Designing a nanobody against a Deinococcus DUF2171 protein

The target, a DUF2171 domain-containing protein from Deinococcus: MELDNDLVSGLPIICADDFIHGHAESVESEYLVTTPMEDGQRHFIPLNVVDHVDDGVYLNITSDELQQLL

The starting nanobody, numbered sequentially along its chain: QVQLQESGGGLVQAGGSLRLSCAASGSIRDIVGVDWDRQAPGKQRELVATIFSSGSTEYADSVKGRFTISRDNAKNTVYLQMNSLKPEDTAVYYCNAFIILSDGDSGQYWGQGTQVTVSS

Here is the predicted structure of the unmutated complex.
């Protein structure tokens, strides 16, 4: 999937269980990169779990599954 | 294994300059992103600067125009050039990086921090 930084910047990242995992900032080296999270760190999410982009960046995995990737 | 090592901290007078280095060692395929954070006593850790594998950079408003982040891919090293330093910049500076290894494993790595002290 090819994603443009302009398309994702600022959008909420929405897991398959509707949990919001911060906000997207950019795409770098096949990773969706978040803005700094509440822990003060960016998270790097593999693009292969991104389902589609609409009013948010929708992931095809749940929040628990995402946590195991991170 | 990957290790990050910060260097370049020290004591400097207000208005002075320091250059911090964050050197990554190991069998590295790609350094996807590197953040410099800082934490002063009694304060929350603050994101200072970011550089991505694309070369894109971002800075906290408090350091824009004074700090410059750069990378040397041949050395797997990221630099933070800090100019026009102020006492408010006094903190421990940490680098952290998301790195893809040669074997395909990836993860977040942190350095131990380097102290920067700016006297008035």
């Amino acid at each position: 999937m090819e994603l443009d930084n302009d398309l994702v910047s600022g959008l909420p990242i929405i897991c398959a269980d509707d949990f919001i995992h911060g906000h997207a900032e950019s795409v770098e080296s096949e990773y969706l990169v978040t803005t700094p999270m509440e822990d003060g760190q960016r998270h790097f999410i593999p693009l292969n779990v991104v389902d589609h982009v609409d009013d948010g960046v929708y992931l095809n995995i749940t929040s628990d599954e995402l946590q195991q990737l991170l | 294994q990957v290790q990050l090592q910060e260097s370049g901290g020290g004591l400097v007078q207000a208005g002075g300059s320091l250059r911090l280095s964050c050197a990554a060692s190991g069998s590295i395929r790609d350094i996807v992103g590197v953040d410099w954070d800082r934490q002063a006593p009694g304060k929350q850790r603050e994101l200072v600067a970011t550089i991505f594998s694309s070369g894109s950079t971002e800075y906290a408003d408090s350091v824009k125009g004074r700090f410059t982040i750069s990378r040397d891919n041949a050395k797997n090293t990221v630099y933070l050039q800090m100019n026009s330093l102020k006492p408010e910049d006094t903190a421990v500076y940490y680098c952290n990086a998301f790195i893809i290894l040669s074997d395909g494993d990836s993860g977040q790595y942190w350095g131990q921090g380097t102290q920067v002290t700016v006297s008035s």

All structures and effects on binding described here come from computation, not from measurement.

Trial 1. The starting design, the first template, received Asp35Ser in CDR1 and Phe52Trp in CDR2. Asp35 had formed a salt bridge with the target's Arg42, while Phe52 lay against its Glu28, Val33 and Arg42. Predicted binding was weaker, with no reliable structure for the complex. The larger ring may have been a poor fit, but the two effects could not be separated.

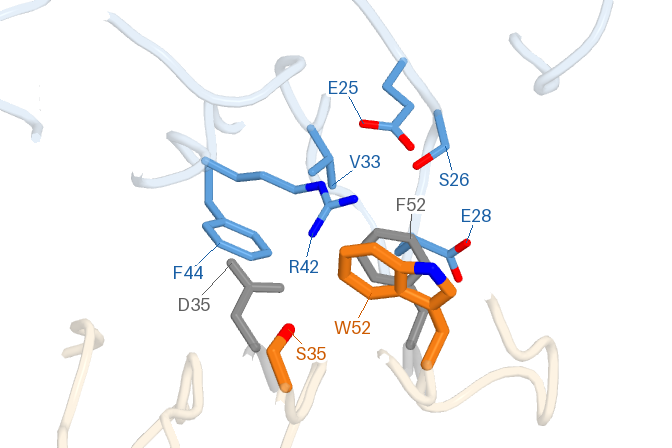
Phe52Trp and Asp35Ser near the target's Glu28, Val33 and Arg42, with old side chains in gray, new ones in orange and target residues in blue. The close-ups each come from a single predicted structure, whose polar contacts are dashed; the discussion ignores those that don't recur across predictions.

Trial 2. Gly33Asp and Asp35Tyr both altered CDR1, where Gly33 had grazed the target's Phe44 and Asp35 had paired with its Arg42. The variant was predicted to bind much more weakly and could not be placed with confidence. A charge beside a hydrophobic ring, or the bulk of tyrosine, could have been responsible.

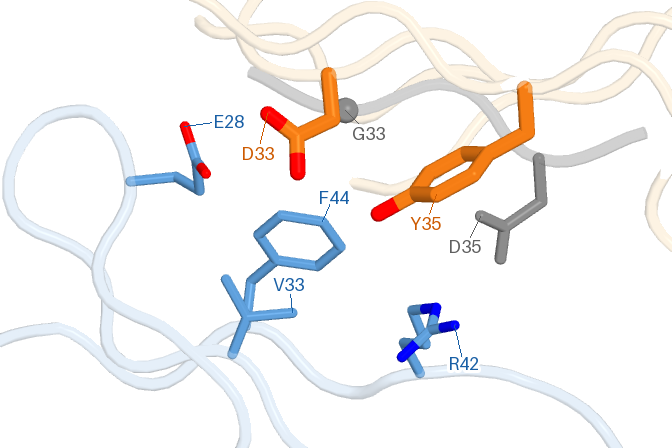
Gly33Asp and Asp35Tyr with the target's Arg42 and Phe44.

Trial 3. CDR3 took three changes: Phe98Met, Ile100Leu and Gln108Lys. Phe98 had rested on the target's Tyr31 and Phe44, Ile100 on Tyr31, and Gln108 had brushed Gln41, Arg42 and Phe44. Predicted binding weakened, and the binding arrangement was uncertain. Possibly methionine was a poor substitute for a ring among aromatic partners, or lysine was repelled by Arg42.

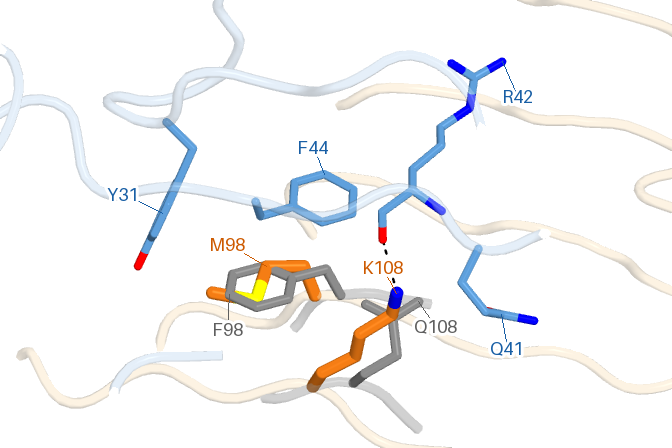
Phe98Met and Gln108Lys with the target's Tyr31, Gln41, Arg42 and Phe44.

Trial 4. Gly33Ala, Phe52Trp and Ser106Tyr enlarged one residue in each CDR. Gly33 had just reached the target's Phe44, Phe52 had contacted Glu28, Val33 and Arg42, and Ser106 had hydrogen-bonded to Tyr31. The result was weaker predicted binding, without a dependable model. Crowding was a plausible cause.

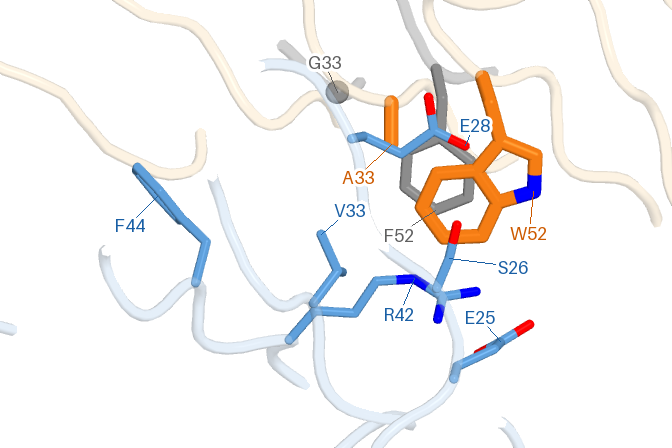
Phe52Trp and Gly33Ala with the target's Glu28, Val33, Arg42 and Phe44.

Trial 5. Phe52Tyr added a hydroxyl to the ring lying against the target's Glu28, Val33 and Arg42. Alongside it, Ser53Val and Ser106Asn replaced serines hydrogen-bonded to the target's Ser29 and Tyr31, respectively. Binding was predicted to be weaker, and no clear placement emerged. Valine's side chain cannot hydrogen-bond, though any of the three changes might have mattered.

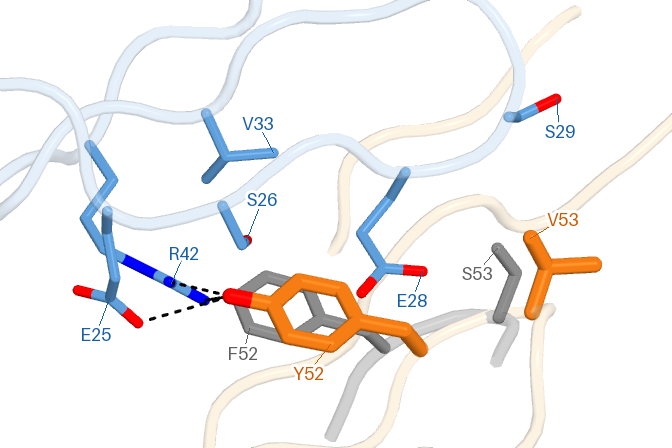
Phe52Tyr and Ser53Val with the target's Glu28, Ser29, Val33 and Arg42.

Trial 6. Phe52Trp, Ser53Ile and Ser56Arg all fell in CDR2. Phe52 had sat against the target's Glu28, Val33 and Arg42, Ser53 had bonded to Ser29, and Ser56 had no lasting partner. Predicted binding came out weaker, with the complex again unresolved. Every variant enlarging Phe52 had fared this way, suggesting limited room there.

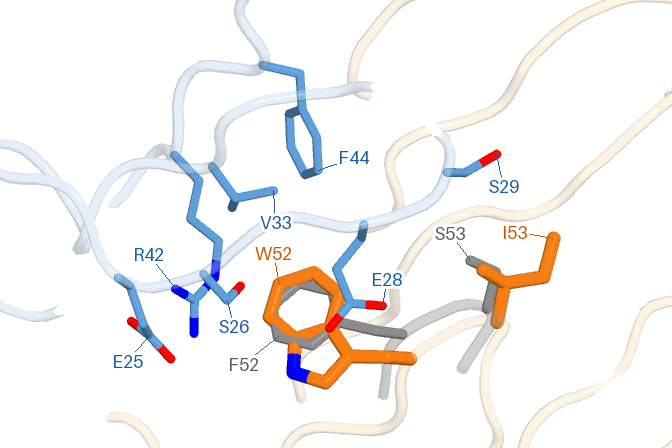
Phe52Trp and Ser53Ile with the target's Glu28, Ser29, Val33 and Arg42.

Trial 7. In CDR3, Ser106Gly removed a hydroxyl bonded to the target's Tyr31, and Gln108Tyr replaced a side chain that only skimmed Gln41, Arg42 and Phe44. Predicted binding was stronger, and this variant became the template. Gly106 hardly touched Tyr31, but Tyr108 packed against the target's Gln41, His43 and Phe44 and hydrogen-bonded to the Phe44 backbone. Tyrosine offers both a broad ring and a hydroxyl, which probably suited this partly polar, partly aromatic patch.

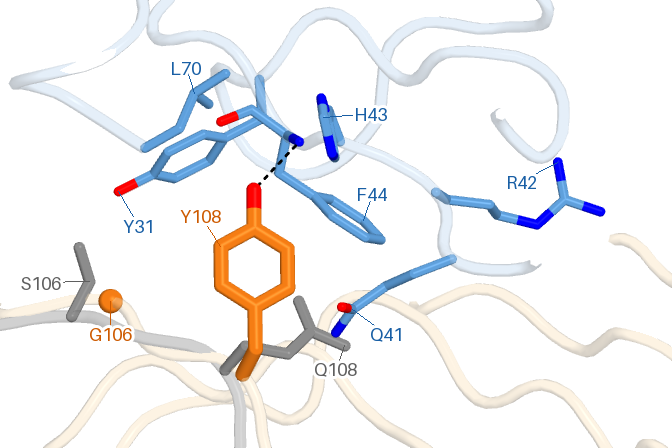
Gln108Tyr and Ser106Gly with the target's Tyr31, Gln41, His43 and Phe44.

Trial 8. Gly33Ser, Ser54Gly and Ser56Arg came next. Gly33 had grazed the target's Phe44, Ser54 had made two hydrogen bonds with Glu28, one involving backbone, and Ser56 now lightly touched Glu28. The combination gave weaker predicted binding. Ser33 rested on Phe44, and Arg56 formed salt bridges with the target's Glu25 and Glu28 and a hydrogen bond to Ser26. However, Gly54 kept neither bond to Glu28, and the nanobody's Phe52 and Tyr108 lost contact with Val33 and His43, respectively. Those losses may have outweighed the gains.

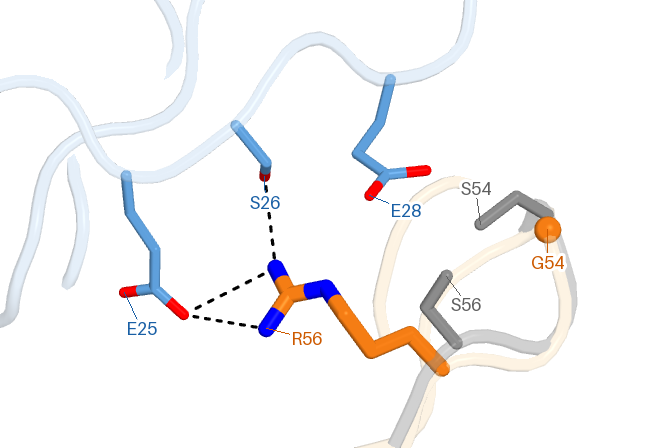
Ser56Arg and Ser54Gly with the target's Glu25, Ser26 and Glu28.

Trial 9. Ser56Arg was paired with Asp30Glu in CDR1 and Ile100Val in CDR3. Ser56 had brushed the target's Glu28, Asp30 had hydrogen-bonded to Ser29, and Ile100 had leaned on Tyr31. Stronger predicted binding made this the new template. Glu30 and Val100 kept their predecessors' contacts, while Arg56 again engaged Glu25, Ser26 and Glu28. The nanobody's Val32 gained contact with Tyr31 and its Phe52 with Phe44, though Ser53 lost its bond to Ser29 and Ser54 its backbone bond to Glu28. A positive charge between two glutamates was a likely benefit, this time with Ser54 still present.

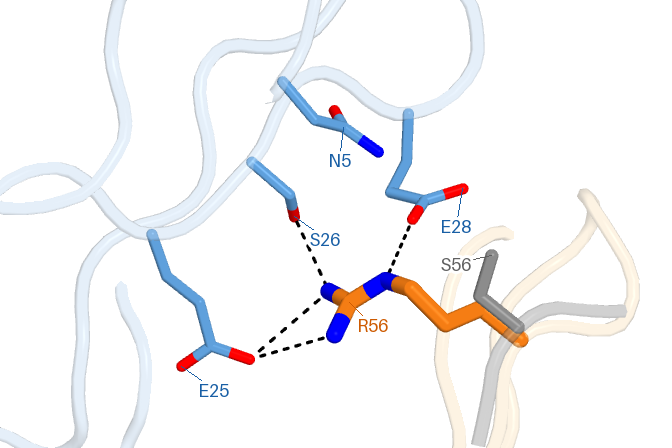
Ser56Arg with the target's Glu25, Ser26 and Glu28.

Trial 10. Gly33Glu and Asn96Asp put acids where CDR1 had barely met the target's Phe44 and CDR3 its Gln41. Predicted binding was far weaker. Glu33 lay on Phe44 and formed a salt bridge with Arg42, while Asp96 found no steady partner. Ser54 regained its backbone bond, but the nanobody's Asp35 and Thr50 lost their polar links to Arg42, and Phe52 left the target's Val33. The new salt bridge seemed to displace existing ones' polar network, perhaps leaving clustered acids without partners.

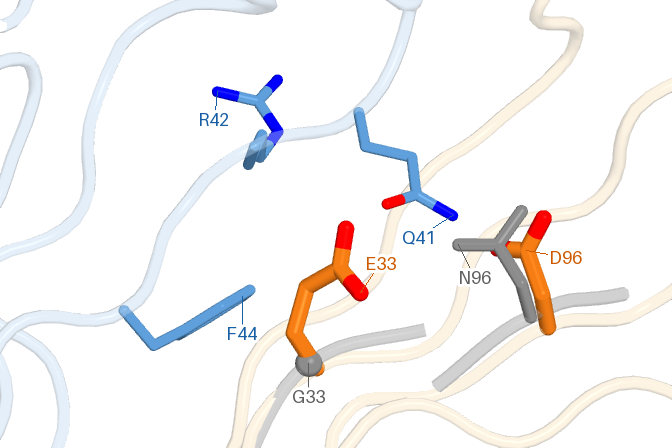
Gly33Glu and Asn96Asp with the target's Gln41, Arg42 and Phe44.

Trial 11. Val32Ser, Ser53Glu and Tyr108Leu spanned all three CDRs. Val32 had nestled among the target's Glu28, Ser29, Tyr31 and Phe44, and Ser53 had skimmed Glu28 and Ser29. Tyr108 had contacted His43 and Phe44 and bonded to the latter's backbone. Predicted binding became much weaker, with no trustworthy complex. Lost packing at two sites and a new acid near Glu28 were all plausible causes.

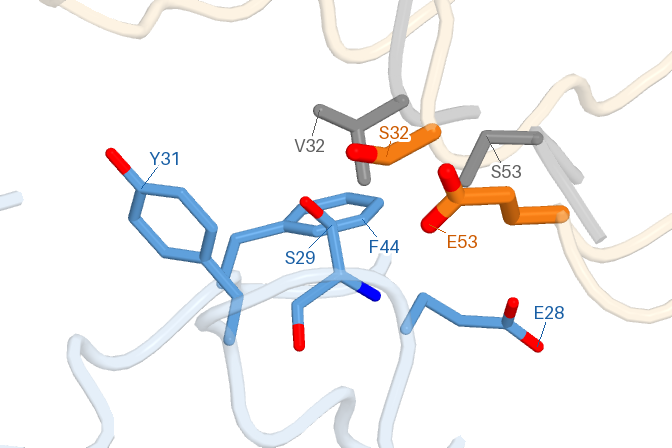
Val32Ser and Ser53Glu with the target's Glu28, Ser29, Tyr31 and Phe44.

Trial 12. Phe98Trp enlarged the CDR3 ring resting on the target's Tyr31 and Phe44, and Gly106Ala added a methyl where the loop grazed Tyr31. Predicted binding was essentially unchanged, so the template stayed. Trp98 kept both partners and reached the target's Leu70, while Ala106 remained peripheral. Tyr108 picked up Gln41 and moved its backbone bond from Phe44 to Arg42. The extra bulk apparently fitted, without a net benefit.

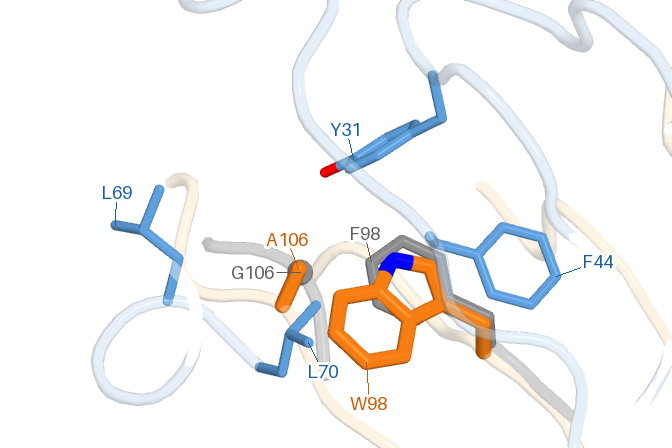
Phe98Trp and Gly106Ala with the target's Tyr31, Phe44 and Leu70.

Trial 13. Phe98Trp was tried with Gly33Ser. Phe98 had packed against the target's Tyr31 and Phe44, and Gly33 had scarcely touched Phe44. This pair was predicted to bind more strongly and became the template. Ser33 settled against Phe44, and Trp98 added a hydrogen bond to Tyr31 while keeping both ring contacts. Tyr108 shifted as in trial 12, and Phe52 lost contact with Phe44. A small, uncharged residue may have filled a gap at position 33, but each change had appeared before without an overall gain, so context probably mattered.

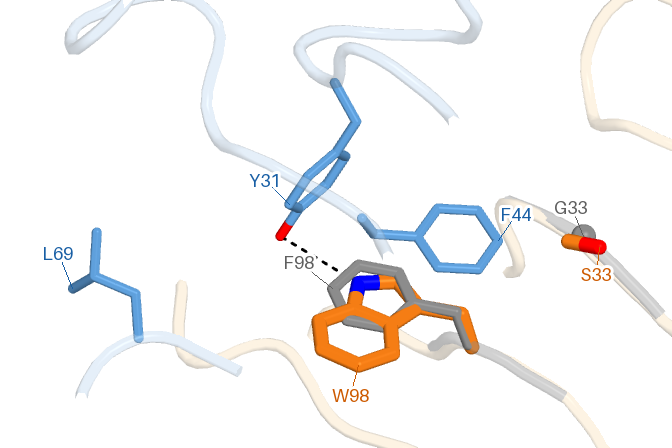
Phe98Trp and Gly33Ser with the target's Tyr31 and Phe44.

Trial 14. The changes were Thr50Glu and Phe52Tyr in CDR2, plus Gly106Ile in CDR3. Thr50 had packed against and hydrogen-bonded to the target's Arg42, Phe52 had contacted Glu28 and Arg42, and Gly106 had brushed Tyr31. Much weaker binding was predicted, and the nanobody had no well-defined placement. All three side chains grew, so crowding may have overridden any attraction between Glu50 and Arg42.

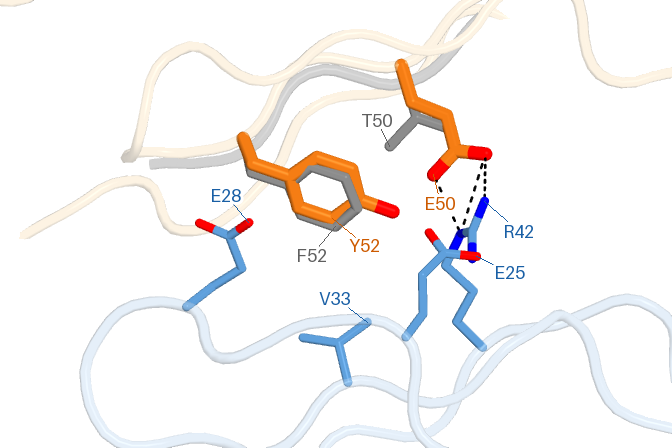
Phe52Tyr and Thr50Glu with the target's Glu25, Glu28, Val33 and Arg42.

Trial 15. Ser54Gly removed the CDR2 hydroxyl bonded to the target's Glu28, and Asp105Asn neutralized a CDR3 residue with no stable target contact. Predicted binding was weaker. Gly54 barely reached Glu28, and Asn105 also went without a partner. As in trial 8, the missing hydrogen bond was the likeliest explanation, although glycine could also have loosened the loop.

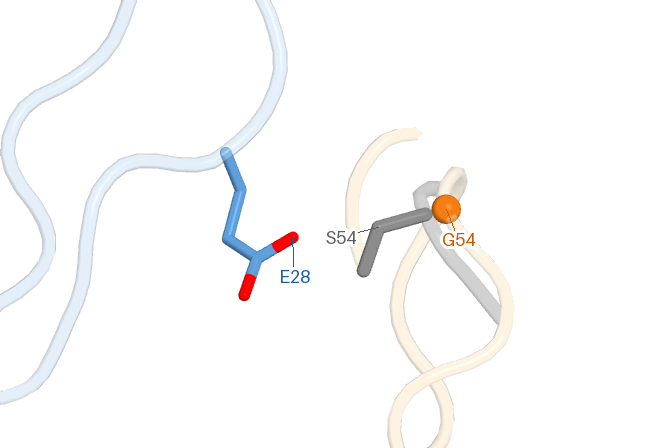
Ser54Gly with the target's Glu28.

Trial 16. Asp35Gly, Asp103Ser and Gly106Ala were combined. Asp35 had held its salt bridge to the target's Arg42, CDR3's Asp103 had no steady partner, and Gly106 had grazed Tyr31. The prediction was for stronger binding, and the variant took over as template. None of the new residues made a substantial contact. The nanobody's Leu47 regained contact with Pro36 and its Phe52 with Phe44, while Thr50 stopped packing on Arg42 and Trp98 lost its hydrogen bond. These contacts did not clearly explain the gain, though shedding two acids may have helped against an acidic target. The Asp35 salt bridge was evidently dispensable here.

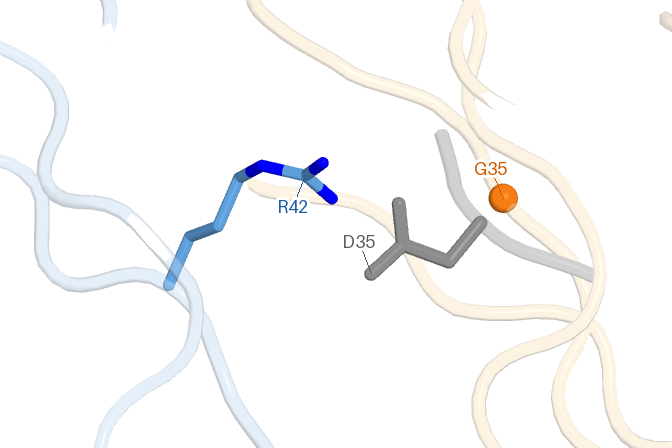
Asp35Gly with the target's Arg42.

Trial 17. Arg56Glu reversed the charge of the residue engaging the target's Glu25, Ser26 and Glu28, and Val100Gly removed a side chain resting on Tyr31. Predicted binding turned far weaker, with no reliable complex. Repulsion from the two glutamates was a likely cause, possibly compounded by lost hydrophobic contact.

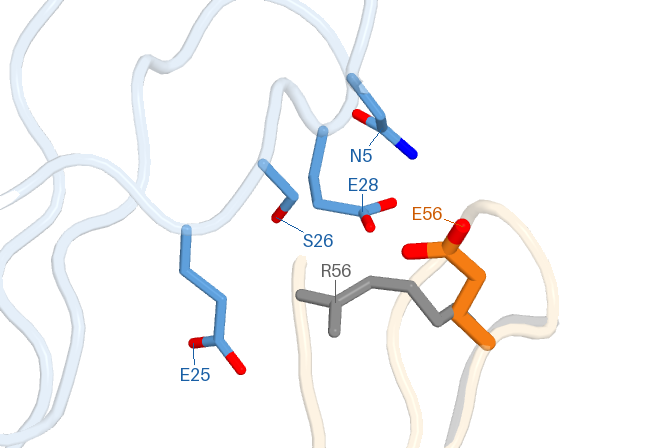
Arg56Glu, laid onto the template's pose, with the target's Glu25, Ser26 and Glu28.

Trial 18. Ser54Trp, Arg56Gln and Trp98Tyr each replaced an interface residue. Ser54 had bonded to the target's Glu28, Arg56 to Glu25, Ser26 and Glu28, and Trp98 had covered Tyr31 and Phe44. The variant was expected to bind much more weakly, and its placement was uncertain. Glutamine cannot form salt bridges, and tryptophan is a bulky stand-in for serine, so CDR2 may have lost its hold.

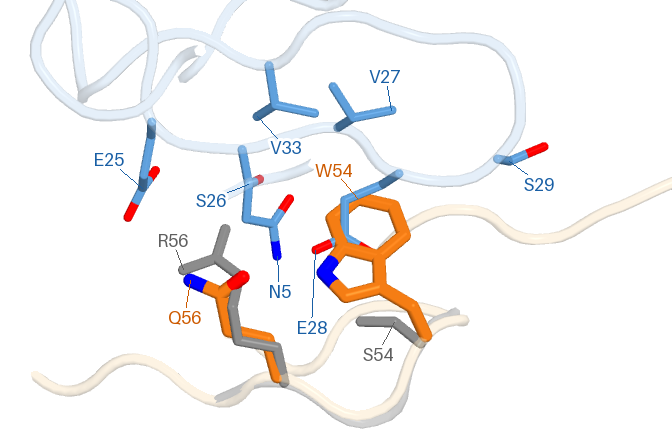
Arg56Gln and Ser54Trp, laid onto the template's pose, with the target's Glu25, Ser26 and Glu28.

The best design came from trial 16, with a confidently modelled interface and far stronger predicted binding than the start. It carried Asp30Glu, Gly33Ser, Asp35Gly, Ser56Arg, Phe98Trp, Ile100Val, Asp103Ser, Ser106Ala and Gln108Tyr.

Its sequence: QVQLQESGGGLVQAGGSLRLSCAASGSIREIVSVGWDRQAPGKQRELVATIFSSGRTEYADSVKGRFTISRDNAKNTVYLQMNSLKPEDTAVYYCNAWIVLSSGDAGYYWGQGTQVTVSS

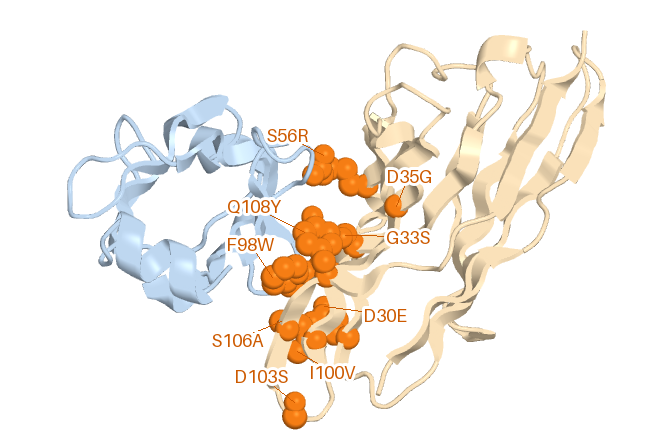
The final complex, with the target in pale blue, the nanobody in pale orange and side chains that differ from the start as orange spheres.

The predictions favored a binder that served three parts of this target, though no change was tested alone. The acidic strand bearing Glu25 and Glu28 suited arginine at nanobody position 56 and a serine hydroxyl at 54, while Glu30 bonded to the nearby target Ser29. The aromatic pair Tyr31 and Phe44 suited compact hydrophobic residues at nanobody positions 32 and 100, tryptophan or phenylalanine at 98, and serine at 33. Around the target's Gln41 and Arg42, the favored residues were Thr50, Phe52 and Tyr108, supported by the framework's Trp110, with Leu47 on the target's Pro36.

The predictions argued against enlarging Phe52, removing the hydroxyl at 54 or the positive charge at 56, and putting bulk at 106. They also disfavored new acids at nanobody positions 33 and 50, even with the target's Arg42 close by.